# Gripping a phage head-tail joining protein

This site on a phage head-tail joining protein mixes aromatic rings and prolines with charged side chains and exposed backbone. A binder must cover the oily surfaces without leaving the polar groups stripped of water and unpaired. Nothing here is measured in a lab: structures and outcomes are both computed.

Target sequence: MYRPRDPFTVSMLILKPYTKTVKMVATKTYPKPEEVQEDMRISASFRTFGGSESVSNGIVTIIDTAIIETWYRPDITADCQIYVYETGKTYDIIQTPEDIDMRHQFLKFKVKAIGGKP

Starting minibinder, 73 residues: GLRILREINPPSKKVLSGAIKFEFDGKIYYLDYNKFTDEFLVWAEDEDYDDDAWDEAKAAIPDSVYEQLFKLI

Predicted starting complex, target first:
Amino acid sequence: MYRPRDPFTVSMLILKPYTKTVKMVATKTYPKPEEVQEDMRISASFRTFGGSESVSNGIVTIIDTAIIETWYRPDITADCQIYVYETGKTYDIIQTPEDIDMRHQFLKFKVKAIGGKP
Amino acid sequence: GLRILREINPPSKKVLSGAIKFEFDGKIYYLDYNKFTDEFLVWAEDEDYDDDAWDEAKAAIPDSVYEQLFKLI
Repeated sequence: MYRPRDPFTVSMLILKPYTKTVKMVATKTYPKPEEVQEDMRISASFRTFGGSESVSNGIVTIIDTAIIETWYRPDITADCQIYVYETGKTYDIIQTPEDIDMRHQFLKFKVKAIGGKP
Repeated sequence: GLRILREINPPSKKVLSGAIKFEFDGKIYYLDYNKFTDEFLVWAEDEDYDDDAWDEAKAAIPDSVYEQLFKLI
């Protein structure tokens, strides 16, 4: 039986994308946290990789990635973003959330920080 | 007795999951809950999470304390 590594003590918000027409172009858009209904709030664990590095063509890039685990729900998809209330940071989901052992009990997915810029 | 230390995502009709940090009998625990499936997990804060530690944490909490905790959910 799978058991999560850490308790789900981090409050987060699922940001579901929608299409908005901007200058006559259909544009993928994410809501601001204050615009999202509370049924998108989740309790989860958040575990960082401690400043992982990626080297490409001699350029060192610090990748701010983490693993999130939470209770299963069917509506978290790879095109969602995750907002973490405690830090105010927003993350991209970078792979399809895994329904662990296909038991509809827990989800596990990897995220990458998008805060600040580009 | 039971002392509630913190509620993560305090429940509402729309919020389906959360956690309660509590103290019982001198030890600190977390109760993770999911209202969609009526499932929960119990964690002792300062122990390594292996199968024995998980079973011991769950067994250390009497049913009367679970009943009090579930009234908060």

Each mutant is made from, and compared with, the best binder so far, called the template. Residues belong to the binder unless marked as the target's.

## The binder's sheet and its flanking loops

Does Leu41→Lys, in strand 4, lower binding? Yes, predicted binding drops. Leucine nestles against target Pro4, Trp71 and Phe106, whereas lysine keeps only the tryptophan. A charged tip probably suits this nonpolar patch poorly.

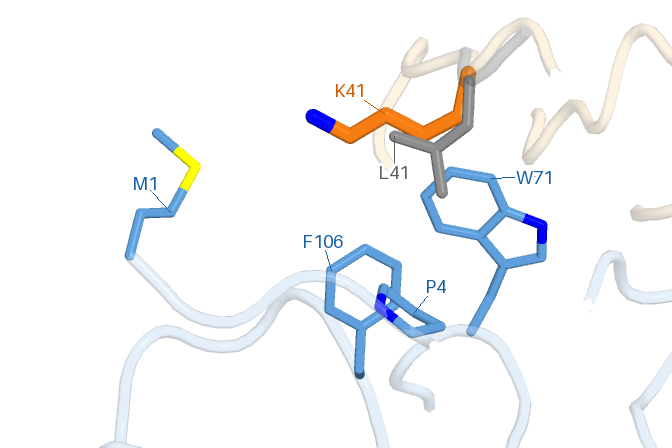
Leu41→Lys beside target Pro4, Trp71 and Phe106, with the old side chain gray, the new one orange and the target's residues blue. Only one of the repeated predictions is pictured each time, with dashes for its possible hydrogen bonds; some don't hold up in repeat predictions, and the text doesn't count them.

How does Asn9→Asp with Trp43→Pro compare with the template? It is predicted to underperform, and no reliable bound arrangement emerges. In the template, Asn9 hydrogen-bonds from a loop to target Ser11 and the backbone of target Ile42, while Trp43 in strand 4 covers target Pro4 through Pro7. Aspartate lacks asparagine's donor group and proline disrupts strands, so either could be responsible.

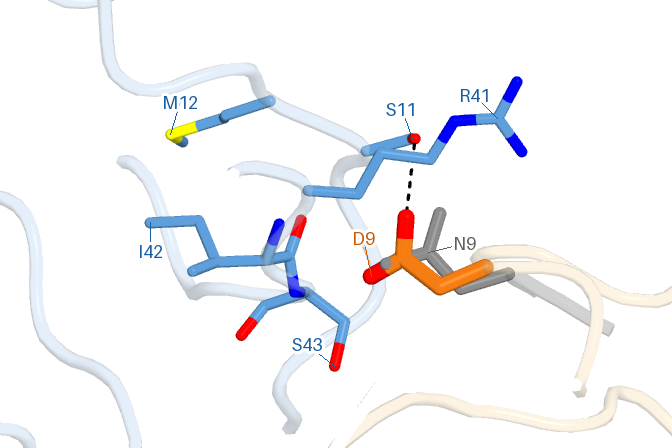
Asn9→Asp near target Ser11, Arg41 and Ile42.

Does binding survive the strand changes Ser17→Thr, Asn34→Ser, Glu39→Asp and Leu41→Phe intact? Yes, it is predicted to stay about level, and the template stands. Phe41 adds target Pro7 and Phe8 to leucine's contacts, Thr17 gains target Trp71, and Ser34 stays against that ring. Asp39, however, loses target Gln105, so gains and losses may cancel.

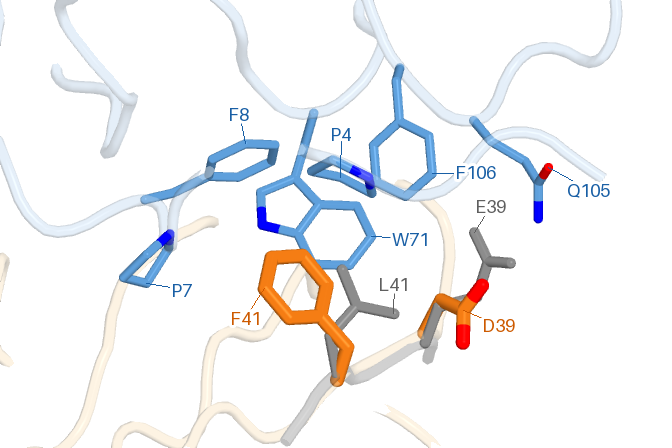
Leu41→Phe and Glu39→Asp among target Pro7, Phe8, Trp71 and Gln105.

Would Asn34→Trp with Glu39→Val strengthen the grip? No, the modelled grip weakens. Both positions still touch target Trp71, but valine cannot make glutamate's hydrogen bond to target Gln105. That loss or the bulk of Trp34 may be the cost.

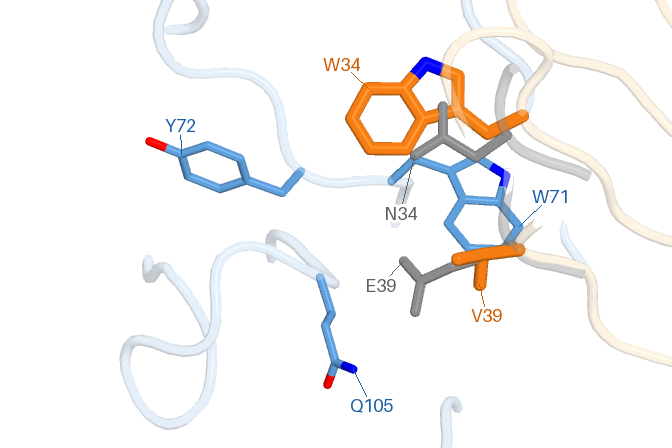
Asn34→Trp and Glu39→Val beside target Trp71 and Gln105.

Had the binder carried Phe40→Met and Asp50→Asn, would it hold on more firmly? No, the predicted hold is about the same, and neither change is kept. Position 40 in strand 4 only grazes target Trp71 either way, and loop position 50 gives up just a faint contact with target Arg3.

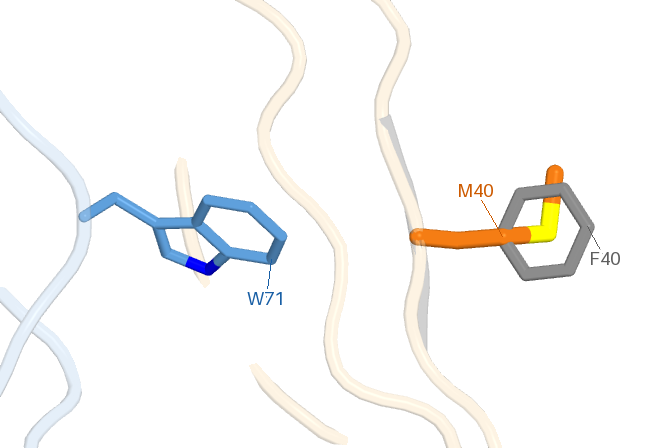
Phe40→Met next to target Trp71.

## Around the target's Trp71

Does binding drop with Ser17→Asp, in strand 2? No, predicted binding climbs, and this mutant becomes the template. Aspartate retains serine's hydrogen bond to the backbone of target Ser43 and also rests against target Ile42 and Trp71. Elsewhere, Asp51 and Asp55 form salt bridges with target Arg3, so part of the benefit may be indirect.

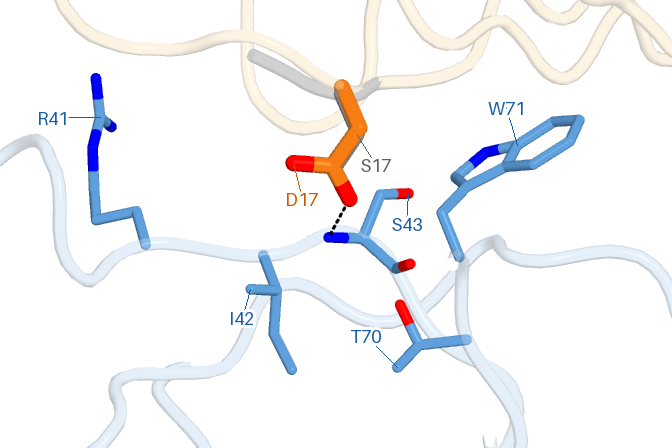
Ser17→Asp among target Ile42, Ser43 and Trp71.

How does Asn34→Ser with Thr37→Leu fare against the template? It is predicted to do better, and both changes carry forward. Threonine has no lasting contact from its loop, but leucine reaches target Trp71, Tyr72 and Gln105, while position 34 stays on the tryptophan. The added nonpolar cover is a plausible cause, though the two changes are not separated.

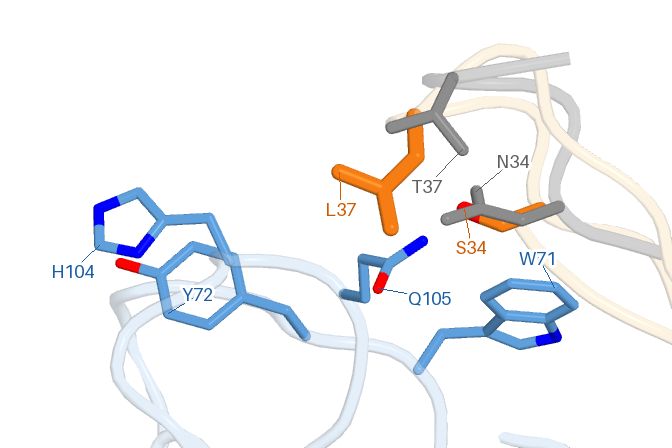
Thr37→Leu and Asn34→Ser beside target Trp71, Tyr72 and Gln105.

Does binding come through Tyr30→Thr, Tyr33→Lys, Phe36→Ile and Leu37→Tyr intact? No, it is predicted to weaken greatly, with no dependable model of the complex. In the template, Tyr30 of strand 3 lies on target Pro7 and Thr9, the Tyr33 backbone bonds to target Trp71, Phe36 meets target Pro74, and Leu37 covers the tryptophan. This mutant cannot show which change matters most.

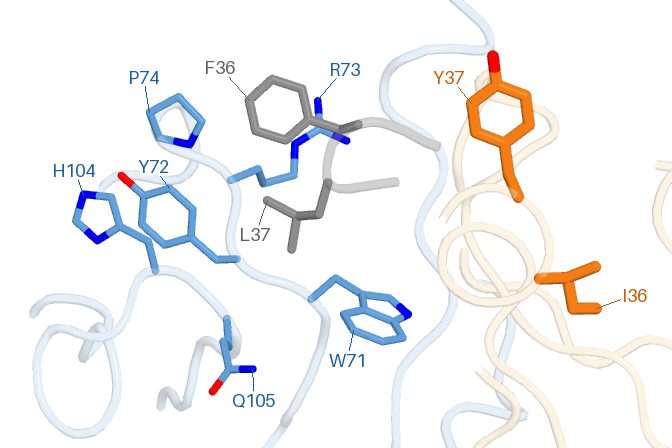
Leu37→Tyr and Phe36→Ile, overlaid on the template's pose, near target Trp71, Tyr72 and Pro74.

Would Leu16→Ser, Glu39→Asp, Glu47→Asp and Asp51→Glu tighten the grip? Yes, computed binding strengthens, and all four enter the template. Asp39 restores the hydrogen bond to target Gln105, which lapsed when Ser34 and Leu37 arrived, and the Glu51 backbone bonds to target Arg3. Loop residues Ser16 and Asp47 make no stable contact. Asp39 misses that glutamine in an earlier mutant, so its reach seems to depend on its neighbours.

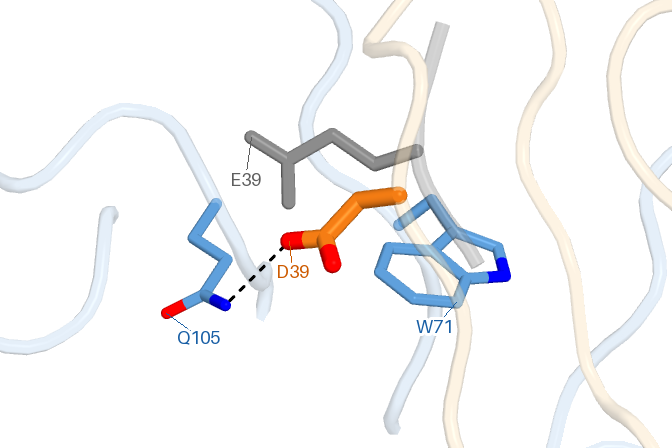
Glu39→Asp beside target Trp71 and Gln105.

## The target's N-terminal loop and the binder's strands

With Trp43→Lys, would the binder hold on more firmly? No, it is predicted to hold about as firmly, so the template stays. Of the target stretch from Pro4 to Pro7, lysine touches only the last residue. Trp54 in the helix picks up target Pro4, which may compensate.

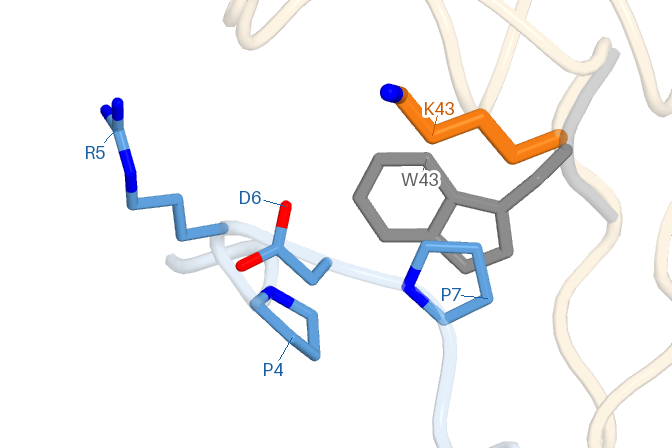
Trp43→Lys along target Pro4, Arg5, Asp6 and Pro7.

Does binding drop with Pro10→Asp and Tyr33→His? Yes, predicted binding falls sharply. His33 loses the backbone hydrogen bond to target Trp71 and merely brushes it. Asp10 has no steady partner, and nearby Ser12, Lys14 and Val15 lose contacts with target Glu38 and Asp39. Repulsion from this acidic patch could contribute, as could a disturbed strand 3.

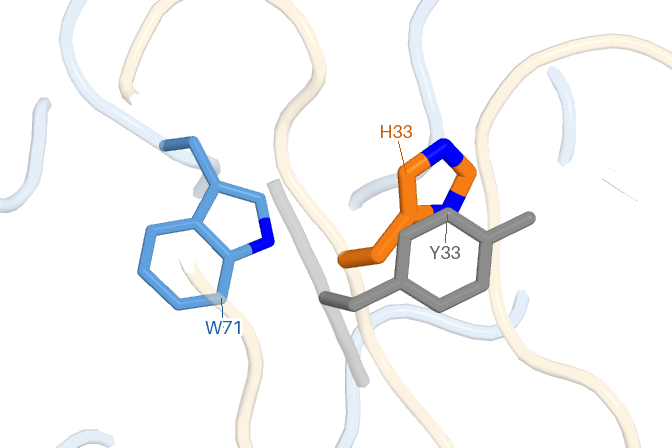
Tyr33→His next to target Trp71.

How does a mutant with Gly1→Ser, Pro10→Leu, Phe36→Asn and Trp43→Lys compare? It is predicted to outperform the template and replaces it. The three new loop residues make no lasting contact, and Lys43, neutral alone, again touches only target Pro7. Asn9 and Val15 gain packing against target Arg41, but the contacts do not clearly explain the improvement.

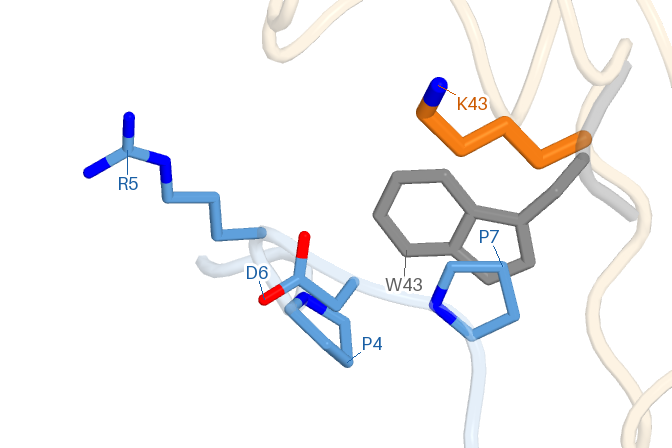
Trp43→Lys beside target Pro4 through Pro7.

## Strand 3 and the loop after it

Does binding survive Ser34→Asn and Leu37→Ser intact? No, modelled binding weakens severely. Asn34 still meets target Trp71, but Ser37 gives up leucine's hold on target Trp71 and Gln105. The binder shifts, and Asn9 loses target Ser11 and Arg41. Leucine may therefore help fix the binder's whole orientation.

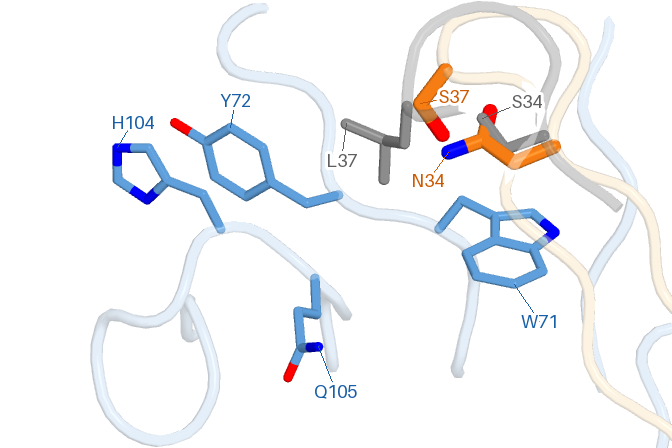
Leu37→Ser and Ser34→Asn near target Trp71 and Gln105.

Would Tyr33→Lys alone strengthen the grip? No, the predicted grip is far weaker, and the binder finds no convincing placement. Tyr33 bonds to target Trp71 through its backbone, which lysine also has, so the tyrosine side chain probably supports the local fold. That would fit the poor showing of the His33 mutant and of the earlier one carrying Lys33.

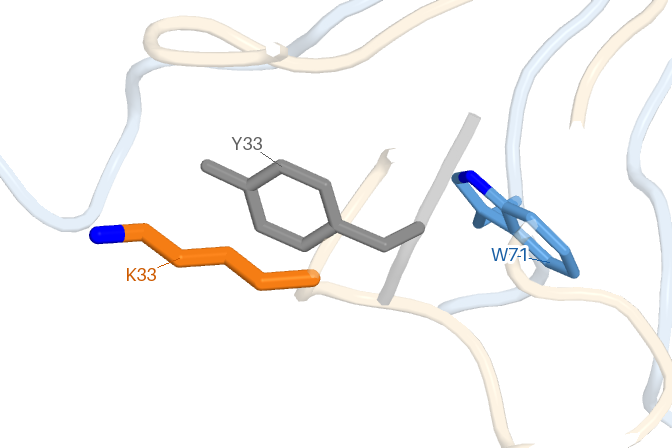
Tyr33→Lys, overlaid on the template's pose, beside target Trp71.

Had the binder carried Asp17→Phe, Tyr30→His, Leu37→Asp and Asp39→Val, would it hold more firmly? No, it is expected to hold less firmly. Phe17 adds target Ile42 and Arg73, and His30 keeps tyrosine's partners. But Asp37 leaves target Trp71 and Gln105, and Val39 cannot hydrogen-bond to that glutamine. These losses plausibly outweigh the extra packing.

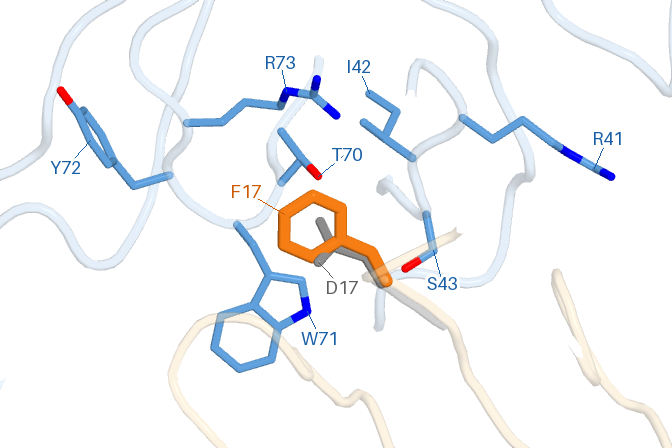
Asp17→Phe among target Ile42, Trp71 and Arg73.

## The target's exposed backbone

Does binding drop with Val15→Leu, Asp32→Gln, Leu41→Gln and Asp55→Glu? Yes, computed binding drops steeply. Three of the positions keep their partners, including the bond from position 32 to the backbone of target Phe8. Gln41 loses target Arg3 and Trp71, and Trp54 slips off target Asp6 and Pro7. Given the Lys41 result, polarity at position 41 is the leading suspect.

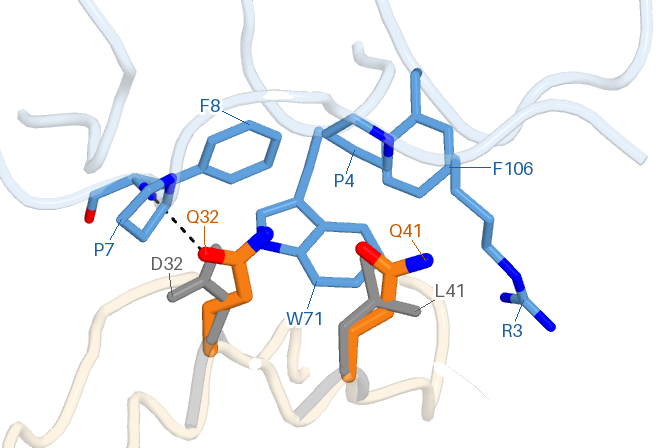
Leu41→Gln and Asp32→Gln among target Pro4, Phe8, Trp71 and Phe106.

How does Asn9→His measure up to the template? It is predicted to fall far short. Histidine keeps the hydrogen bond to target Ser11 and packs against more residues, but loses the bond to the backbone of target Ile42. The geometry of asparagine's amide seems to matter more than added surface.

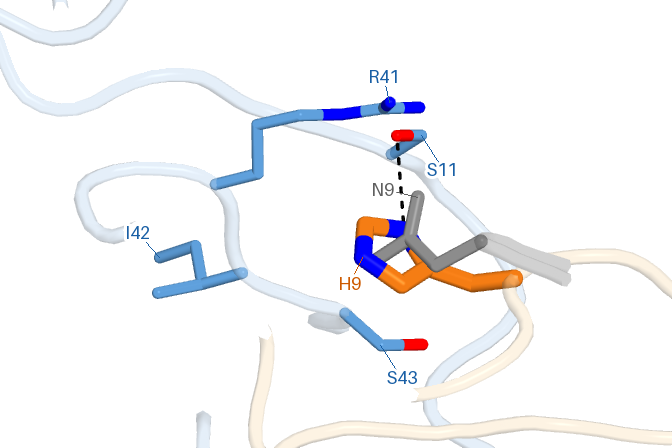
Asn9→His beside target Ser11, Arg41, Ile42 and Ser43.

Does binding withstand Pro11→Gly, Asp17→Glu, Asp32→Asn and Ser34→Asn? Yes, predicted binding is about unchanged, and the template stays. Glu17 gains hydrogen bonds to target Thr70 and the backbone of target Ser43, while Asp39 loses its bond to target Gln105. Asn32 keeps the bond to target Phe8, and Gly11 stays clear of the target. Asn34, still on target Trp71, is tolerated here, which points toward Ser37 as the trouble in their earlier pairing.

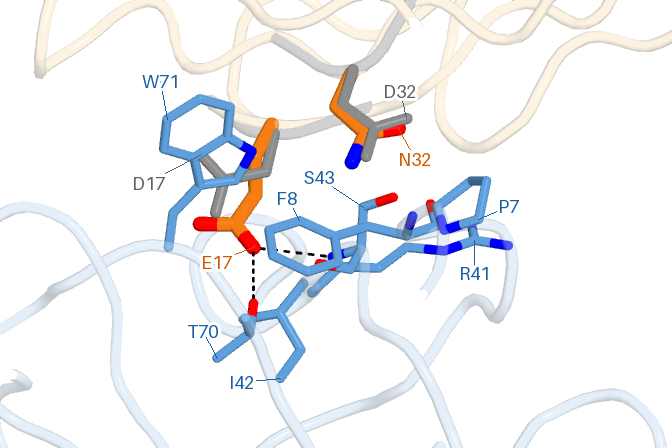
Asp17→Glu and Asp32→Asn near target Phe8, Ser43, Thr70 and Trp71.

## The whole interface

The best design is the template completed by Gly1→Ser, Pro10→Leu, Phe36→Asn and Trp43→Lys. It also inherits Leu16→Ser, Ser17→Asp, Asn34→Ser, Thr37→Leu, Glu39→Asp, Glu47→Asp and Asp51→Glu. Its interface is confidently modelled, and its predicted binding is far better than the starting design's.

Final sequence: SLRILREINLPSKKVSDGAIKFEFDGKIYYLDYSKNLDDFLVKAEDDDYDEDAWDEAKAAIPDSVYEQLFKLI

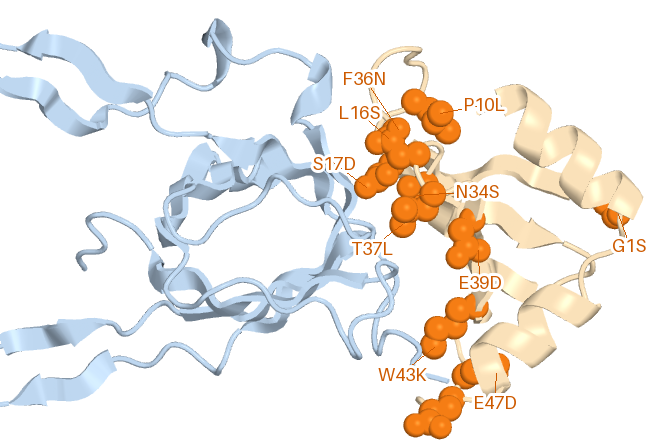
The final complex, with the target pale blue, the binder pale orange and the side chains that differ from the start as orange spheres.

The predictions favor nonpolar cover around target Trp71, supplied by leucines at binder positions 37 and 41. Around this they favor well-placed polar groups: Asn9 bridging target Ser11 and Ile42, an acid at 17, and aspartate or an amide at 32 facing the backbone of target Phe8. Tyr33 is worth keeping even though its hydrogen bond comes from the backbone, and Ser34 and Asp39 do well in combination with other changes. Trp54 and Asp55 hold the target's N-terminal loop, where position 43 needs no aromatic ring.

The clearest things to avoid, each tested alone, are histidine at 9 and lysine at 33 or 41. Mutants with several changes also argue, less directly, against small polar residues at 37, valine at 39 and glutamine at 41.